Designing a minibinder against a Lysobacter DUF3247 family protein

The starting design is an 88-residue minibinder that lays its strands across the strands and C-terminal tail of its target, a DUF3247 family protein from Lysobacter.

Target: MSRKIEHVHTDPAAIARIQERIEQLPGGAHVSLLMEDGEEIEGIVVVRPSAQLFFGPDGTEGTNARVRLSQPAMYQPESVANTDVWLDRIVLVRRLDPEPQPLPAPGH

Starting binder: HITVYVREAHGYVYIYVYDERGNELYKQFFEREKRYRDERGRWFVYVTSVRMDPNGRNEVERYRLYIDRDASVDEIVDKIIEEARRRL

The two are predicted to dock like this:
């Protein structure tokens, strides 16, 4: 059921690209995603995605990954709504928040 | 005691809150240039708060932070920090 999806990948290059996207999407990151259709989706990574095995339409078992983003709800900007995005459809990840920095020593 | 850092990027102002061990507890941010009014004419900004979970699942919420009409970015940041310190 949830294991059948439109696109799965078995070739090493596509799998490597998915892994690269995973590294760009740590939990808590504020990102903007450029999708293959030209849509830009901005949100907070709820949890770091992981590569998983799924079945494609022809029954082939292959790799993909899904990331959940929290966004302001369309009609209630005080609320958040979650959106799931497939990593193989992402053209570009832009990190909006500054990268985490090492904390100073206690007693700062 | 907590440690607080403030950064600006991409039109947002980010406030990072860490515990004494160096764990990121919260990240809060608001749009630097956007100001909003409610039906009663009170001014506010939307603040997005990201609570860091040790198990890797983050909680996200948004809230209104009421401000004076002329509140500077620094005044808004101070208000967020003051509220964060009171909670700890």
């Amino acid at each position: 059921m949830s294991r059948k999806i439109e696109h799965v990948h078995t070739d090493p290059a596509a799998i490597a690209r998915i892994q690269e996207r995973i590294e760009q999407l740590p939990g808590g990151a504020h990102v903007s995603l450029l999708m293959e259709d030209g849509e830009e989706i901005e949100g907070i990574v709820v949890v770091r995605p992981s590569a998983q095995l799924f079945f494609g339409p022809d029954g082939t078992e292959g790799t993909n990954a899904r990331v959940r983003l929290s966004q302001p709800a369309m009609y209630q900007p005080e609320s958040v709504a979650n959106t799931d995005v497939w990593l193989d459809r992402i053209v570009l990840v832009r990190r909006l928040d500054p990268e985490p920095q090492p904390l100073p020593a206690p007693g700062h | 005691h907590i440690t607080v850092y403030v950064r600006e990027a991409h039109g947002y102002v980010y406030i990072y809150v860490y515990d004494e061990r160096g764990n990121e507890l919260y990240k809060q941010f608001f749009e630097r240039e956007k100001r909003y009014r409610d039906e009663r004419g009170r001014w506010f900004v939307y603040v997005t708060s990201v609570r860091m979970d040790p198990n890797g699942r983050n909680e996200v919420e948004r809230y209104r932070l009421y401000i004076d009409r002329d509140a500077s970015v620094d005044e808004i940041v101070d208000k967020i920090i003051e509220e964060a310190r009171r909670r700890l």

The binder's first two strands meet the target's tail around Leu96 to Pro98. Its Phe29, Val50 and Val60 surround target Ile44, and its last strand runs from target Val46 to target Glu78. All structures and binding effects here are model predictions, so experiments might show something different.

Each design makes swaps in the parent, the best binder so far, and they carry forward only when a new parent is declared. Target residues are labelled as such; the rest are the binder's.

1. Q: His10, Tyr12, Tyr16 and Lys27 hydrogen-bond to target Leu96, Glu42, Pro98 and Gly28, respectively. How does His10Glu + Tyr12Met + Tyr16Ile + Lys27Arg alter recognition of the target? A: Predicted recognition worsens greatly. Glu10 gains a salt bridge to target Arg94 and Arg27 keeps one to target Asp97, but all four hydrogen bonds vanish, which probably outweighs the charge pairing.

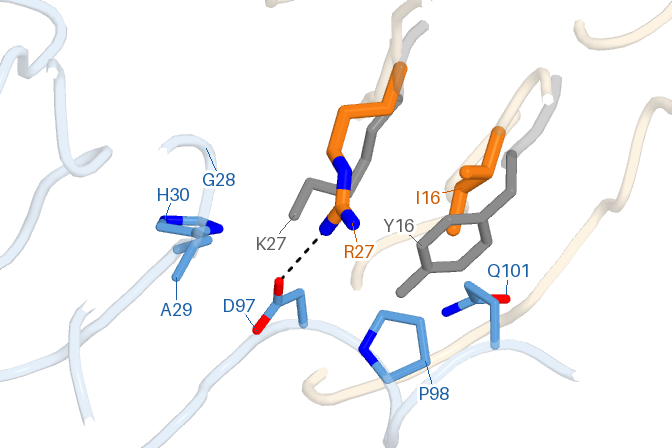
Lys27Arg and Tyr16Ile near target Gly28, Asp97 and Pro98, with old side chains gray, new ones orange and target residues blue. Here and below, any dashes link polar atoms that lie close in one sampled model; some don't hold up in repeat predictions, and the text doesn't count them.

2. Q: Tyr12 rests against target His30 and hydrogen-bonds to target Glu42. Is Tyr12Trp a stronger binder, a weaker one, or no different? A: Weaker, by prediction. Tryptophan still meets target His30 but drops the hydrogen bond, and its larger ring may fit this spot less well.

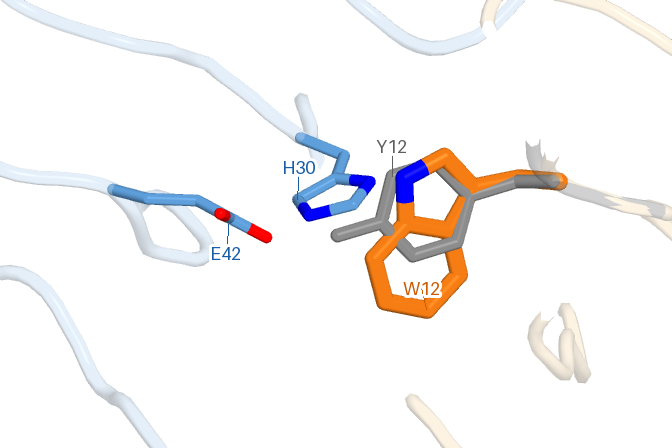
Tyr12Trp beside target His30 and Glu42.

3. Q: Ala9 touches target Pro98, Tyr12 meets target His30, and Tyr46 and Arg64 both contact target Glu78. What happens to binding with Ala9Arg + Tyr12Leu + Tyr46His + Arg64Glu? A: It likely falls sharply. Arg9 gains a hydrogen bond to the target's backbone, but Leu12 and His46 only graze the surface. Glu64 also loses the salt bridge to target Glu78, so several losses may add up.

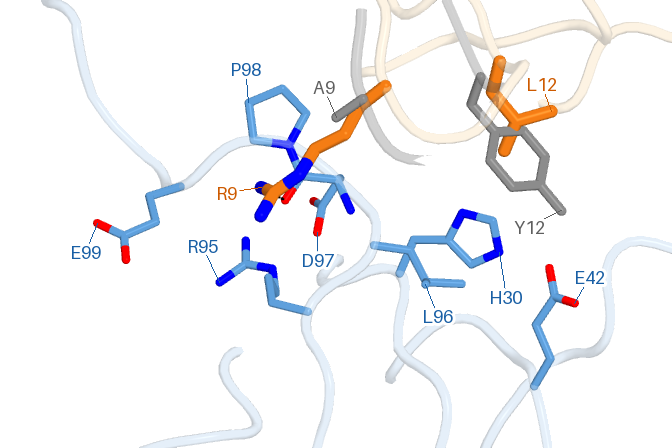
Ala9Arg and Tyr12Leu near target His30, Glu42, Asp97 and Pro98.

4. Q: Thr3 and Asp19 make little or no contact, Lys27 pairs with target Asp97, and Val60 lies against target Ile44 and Ser70. How does Thr3Asp + Asp19Arg + Lys27Ile + Val60Pro alter recognition? A: It is predicted to worsen greatly, and no reliable bound arrangement emerges. Isoleucine cannot form a salt bridge and proline tends to disrupt strands, so either could contribute.

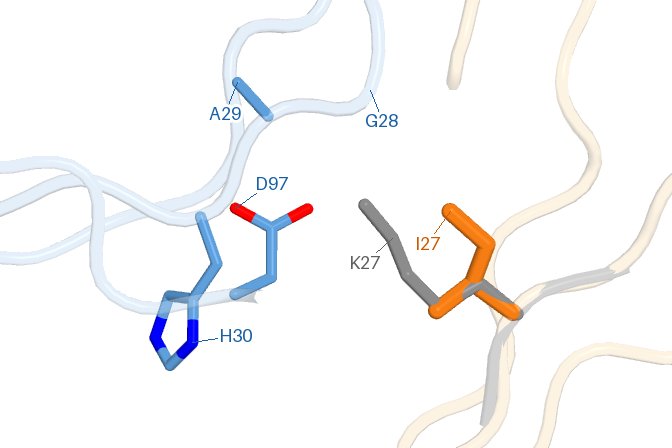
Lys27Ile placed on the parent's pose, near target Gly28 and Asp97.

5. Q: Ala9 and Tyr14 touch target Pro98, Tyr14 also hydrogen-bonds to target His30, and Arg57 brushes target Val46, to which Asn58 hydrogen-bonds. Where does Ala9Arg + Tyr14Phe + Arg57His + Asn58Gln belong: stronger, weaker or unchanged? A: Much weaker in the prediction, with too uncertain a placement to read contacts. Removing Tyr14's hydroxyl is one plausible cause among the four swaps.

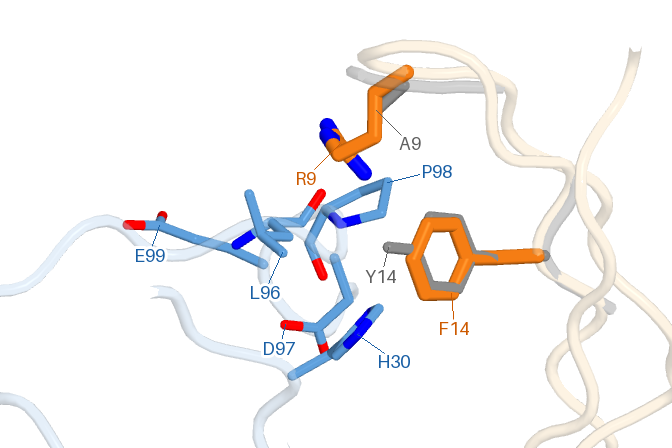
Tyr14Phe and Ala9Arg overlaid on the parent's pose, near target His30 and Leu96 to Glu99.

6. Q: Tyr5 and Met52 only skim the target, while Tyr16 and Lys27 hydrogen-bond to its backbone. What happens to binding with Tyr5Ser + Tyr16Arg + Lys27Ile + Met52Arg? A: It likely drops steeply. The binder finds no dependable position, perhaps because two of its polar anchors are replaced together.

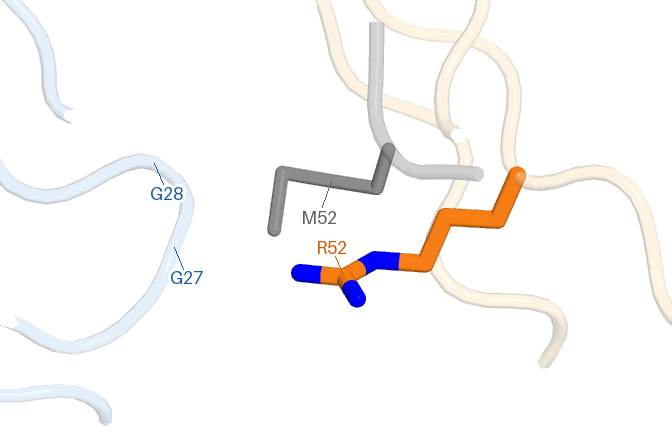
Met52Arg set on the parent's pose, beside target Gly27 and Gly28.

7. Q: Asp19 grazes target Leu103, and Lys27 links target Gly28 and Asp97. How does Asp19Leu + Lys27Glu alter recognition? A: Modelled recognition worsens. Leu19 makes no lasting contact, and Glu27 gives up both links while placing negative charge beside target Asp97. That reversal seems the likelier cause.

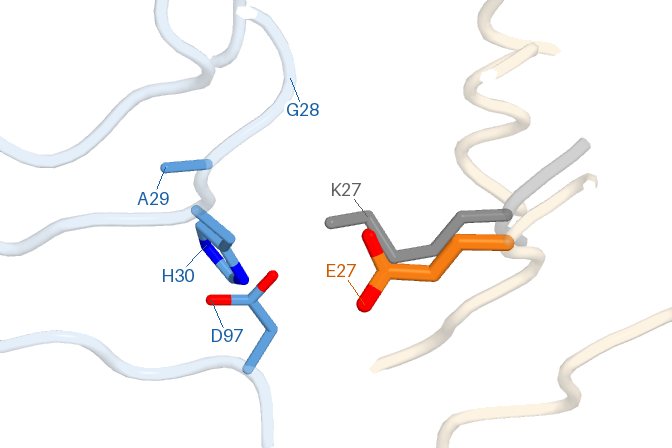
Lys27Glu near target Gly28 and Asp97.

8. Q: Thr3 has no stable contact, Tyr14 joins target His30 to the tail, Tyr46 meets target Pro77 and Glu78, and Val60 covers target Ile44. Is Thr3Val + Tyr14Ile + Tyr46Arg + Val60Ser stronger, weaker or unchanged? A: Far weaker, as computed, without a trustworthy complex. Losing two aromatic rings and a nonpolar valine probably strips packing from several places.

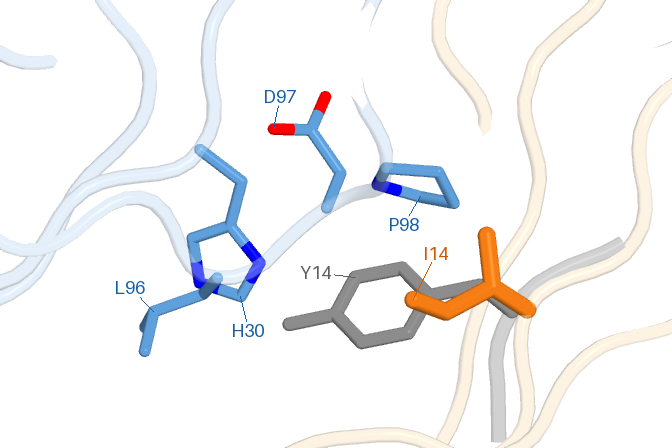
Tyr14Ile near target His30 and Leu96 to Pro98.

9. Q: Tyr14 and Lys27 contact target Asp97, Phe29 lies on target His30 and Ile44, and Tyr46 meets target Pro77. What happens to binding with Tyr14Arg + Lys27Leu + Phe29Glu + Tyr46Arg? A: It likely goes far down, and the binder's placement is uncertain. Three packing rings become charged groups, which presumably suit these close contacts poorly.

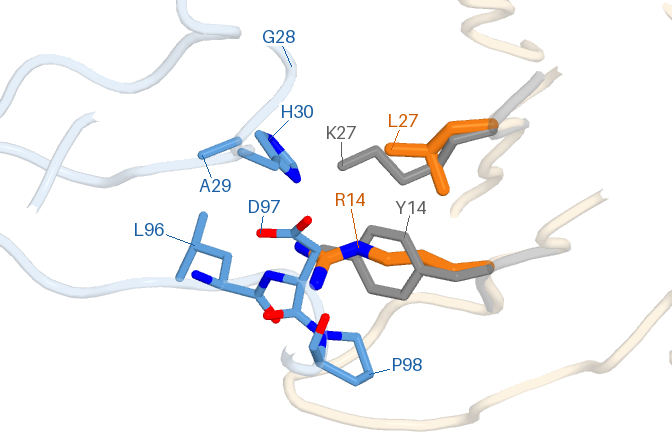
Tyr14Arg and Lys27Leu placed on the parent's pose, near target Gly28, His30 and Asp97.

10. Q: Arg62 lies against target Pro72, Glu78 and Val80 and hydrogen-bonds to the backbone of target Pro77. How does Arg62Ile alter recognition? A: Predicted recognition improves, making this the new parent. Isoleucine loses the hydrogen bond but keeps the packing, while Val60 reaches target Val80, and Met52 and Asn58 settle against target Gly28. A compact, strand-favoring hydrophobic residue seems to suit this largely nonpolar patch.

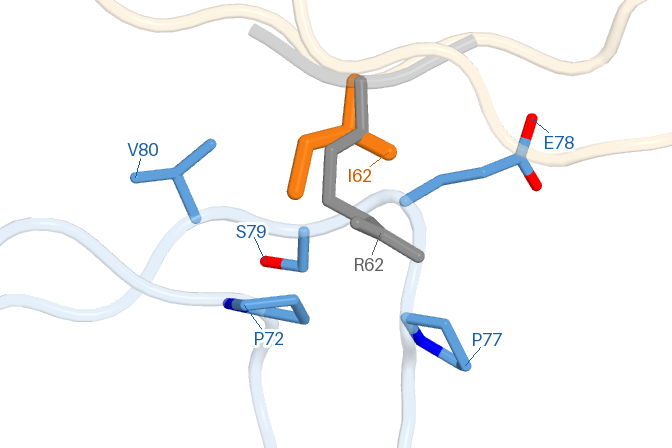
Arg62Ile among target Pro72, Pro77, Glu78 and Val80.

11. Q: His10, in a loop, touches target Leu96 and hydrogen-bonds to its backbone. Is His10Asn stronger, weaker or unchanged? A: About unchanged in the prediction, so the parent stays. Asparagine keeps both contacts and adds a hydrogen bond to target Arg94, which may be worth little where water competes for it.

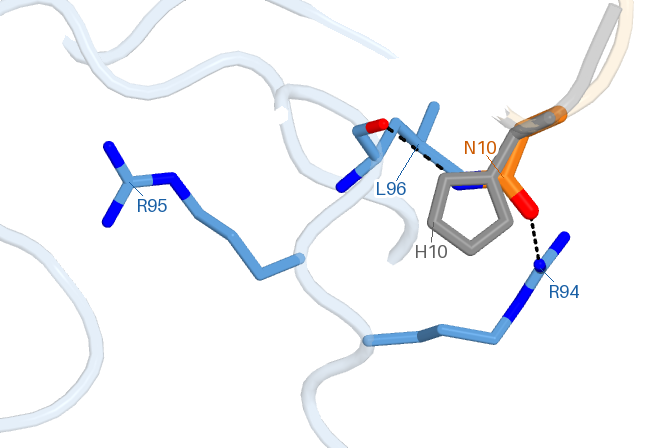
His10Asn beside target Arg94, Arg95 and Leu96.

12. Q: Met52 and Asn58 both touch target Gly28, and Asn58 hydrogen-bonds to target Val46 through backbone and side chain. What happens to binding with Met52Phe + Asn58Val? A: It likely goes up, and this design becomes the parent. Both new residues meet target Gly28, and Val58 keeps the backbone pairing while packing against target Val46. Glycine leaves the target's backbone open, so nonpolar cover may help, though neither swap is tested alone.

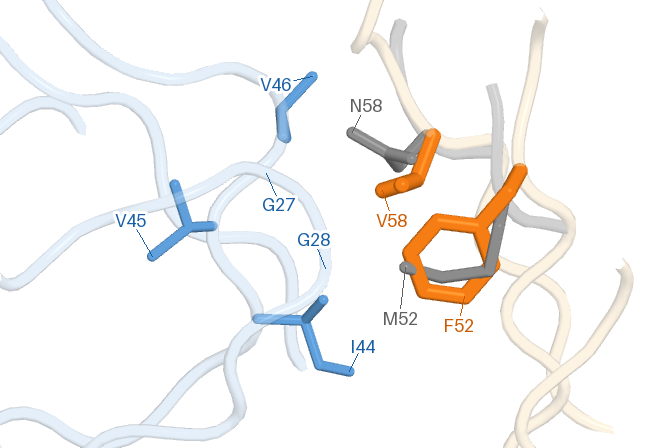
Asn58Val and Met52Phe near target Gly28 and Val46.

13. Q: Tyr5 lacks a steady partner, His10 holds target Leu96, Tyr18 meets target Pro100 and Gln101, and Thr48 brushes target Ile44. How does Tyr5Gln + His10Ser + Tyr18Phe + Thr48Ile alter recognition? A: Computed recognition improves, and all four swaps enter the new parent. Gln5 lies along target Pro100 and hydrogen-bonds to the backbone of target Gln101, while Ile48 reaches target Pro72 and Met74. Ser10 retains target Leu96, and Phe18 retains target Pro100. The wider footprint probably helps, but no single swap can claim the gain.

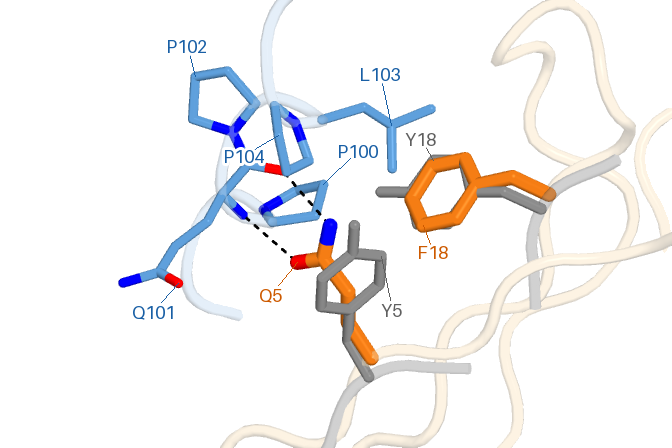
Tyr5Gln and Tyr18Phe along target Pro100 to Pro104.

14. Q: Gln5 hydrogen-bonds to target Gln101, and Val58 pairs backbones with target Val46. Is Gln5Tyr + Val58Met stronger, weaker or unchanged? A: It is predicted to be weaker. Tyr5 contacts target Pro102 and Leu103 instead, and Met58 spreads over target Ile44 to Val46 without the backbone hydrogen bond. That lost pairing may matter more than the added packing.

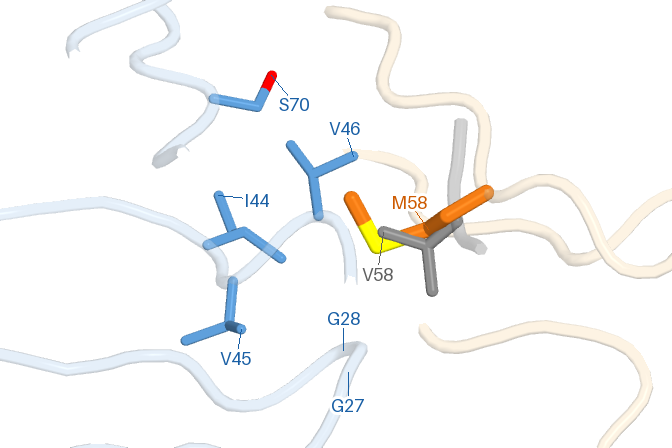
Val58Met near target Gly28 and Ile44 to Val46.

15. Q: Tyr16 hydrogen-bonds to the backbone of target Pro98 and touches target Pro100, while Gly56 skims target Val46 and Val47. What happens to binding with Tyr16Phe + Gly56Phe? A: It likely goes down. Phe16 contacts both prolines but cannot make the hydrogen bond, and Phe56 gains no real packing. The missing hydroxyl or the loss of glycine's flexibility could be responsible.

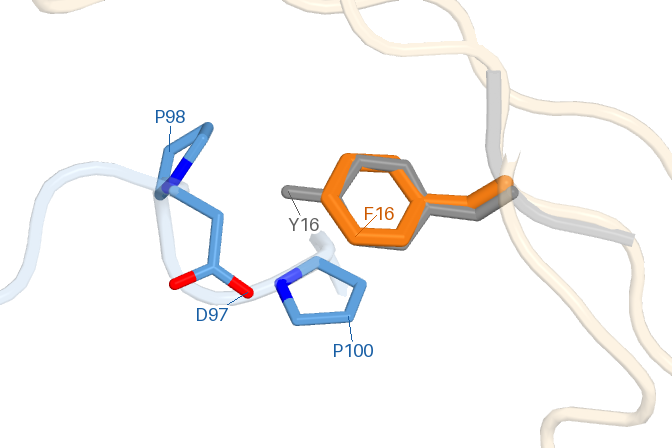
Tyr16Phe beside target Asp97, Pro98 and Pro100.

16. Q: Ser10 and Tyr16 hydrogen-bond to the target's tail, Val58 covers target Gly28 and Val46, and Ile62 nestles among target Pro72, Met74 and Val80. How does Ser10His + Tyr16Phe + Val58Asn + Ile62Arg alter recognition? A: Predicted recognition worsens greatly. His10 keeps its hydrogen bond and Phe16 does not, while Asn58 and Arg62 bond to the target's backbone but give up the packing. Losing nonpolar contact is a likely reason, consistent with designs 10 and 12.

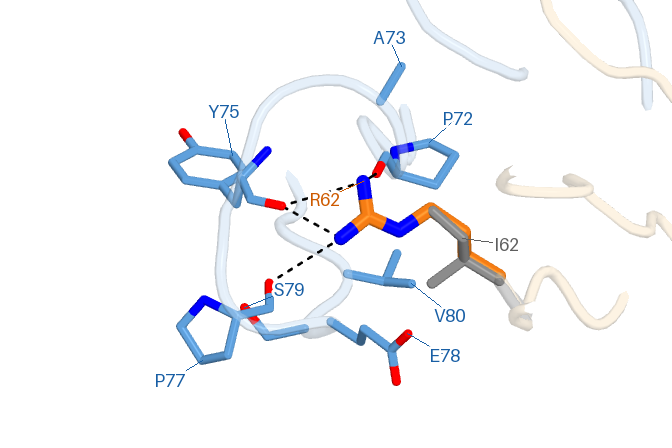
Ile62Arg among target Pro72, Pro77, Glu78 and Val80.

17. Q: Ser10 holds target Leu96, Tyr12 contacts target His30 and Glu42, Glu31 touches target Met74, and Asp38 grazes target Gln76. Is Ser10Pro + Tyr12His + Glu31Met + Asp38Asn stronger, weaker or unchanged? A: Roughly unchanged, as modelled, so the parent stays. His12 and Met31 keep the packing on target His30 and Met74, but Pro10 and Asn38 have no stable partners and the bond to target Glu42 disappears. The contacts do not explain why this costs so little.

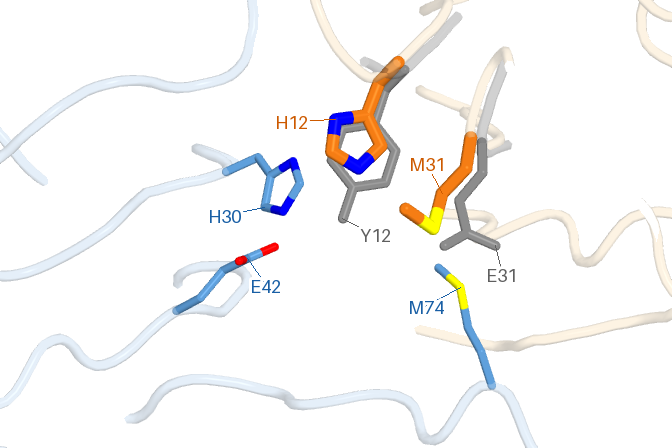
Tyr12His and Glu31Met near target His30, Glu42 and Met74.

The best overall is design 13, predicted to bind far better than the start, with a confidently modelled interface. It carries Tyr5Gln + His10Ser + Tyr18Phe + Thr48Ile + Met52Phe + Asn58Val + Arg62Ile.

Final binder: HITVQVREASGYVYIYVFDERGNELYKQFFEREKRYRDERGRWFVYVISVRFDPNGRVEVEIYRLYIDRDASVDEIVDKIIEEARRRL

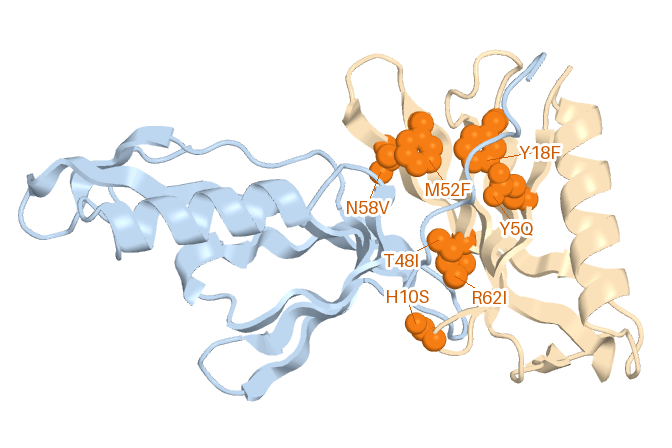
The final complex, with the target pale blue, the binder pale orange and side chains that differ from the start as orange spheres.

The predictions favor a nonpolar face on the binder's last two strands. Ile48 and Ile62 cover the target's Pro72 and Met74 patch, Val50 and Val60 join Phe29 around target Ile44, and Phe52 and Val58 cover target Gly28, with Val58 pairing its backbone to target Val46. Among the gains, only Ile62 is established by a single swap.

Along the target's tail, they favor side chains that both pack and hydrogen-bond to its backbone: Tyr14, Tyr16 and Gln5. Lys27 and Arg64 supply positive charges for target Asp97 and Glu78. Position 10 appears tolerant, and position 12 seems to suit a single aromatic ring against target His30.

The predictions argue against tryptophan at 12 and arginine at 62. With less certainty, because these swaps come in groups, they also advise against acidic residues at 27 or 64, proline or serine at 60, replacing Tyr14, Tyr16 or Lys27, and disturbing the backbone pairing at 58.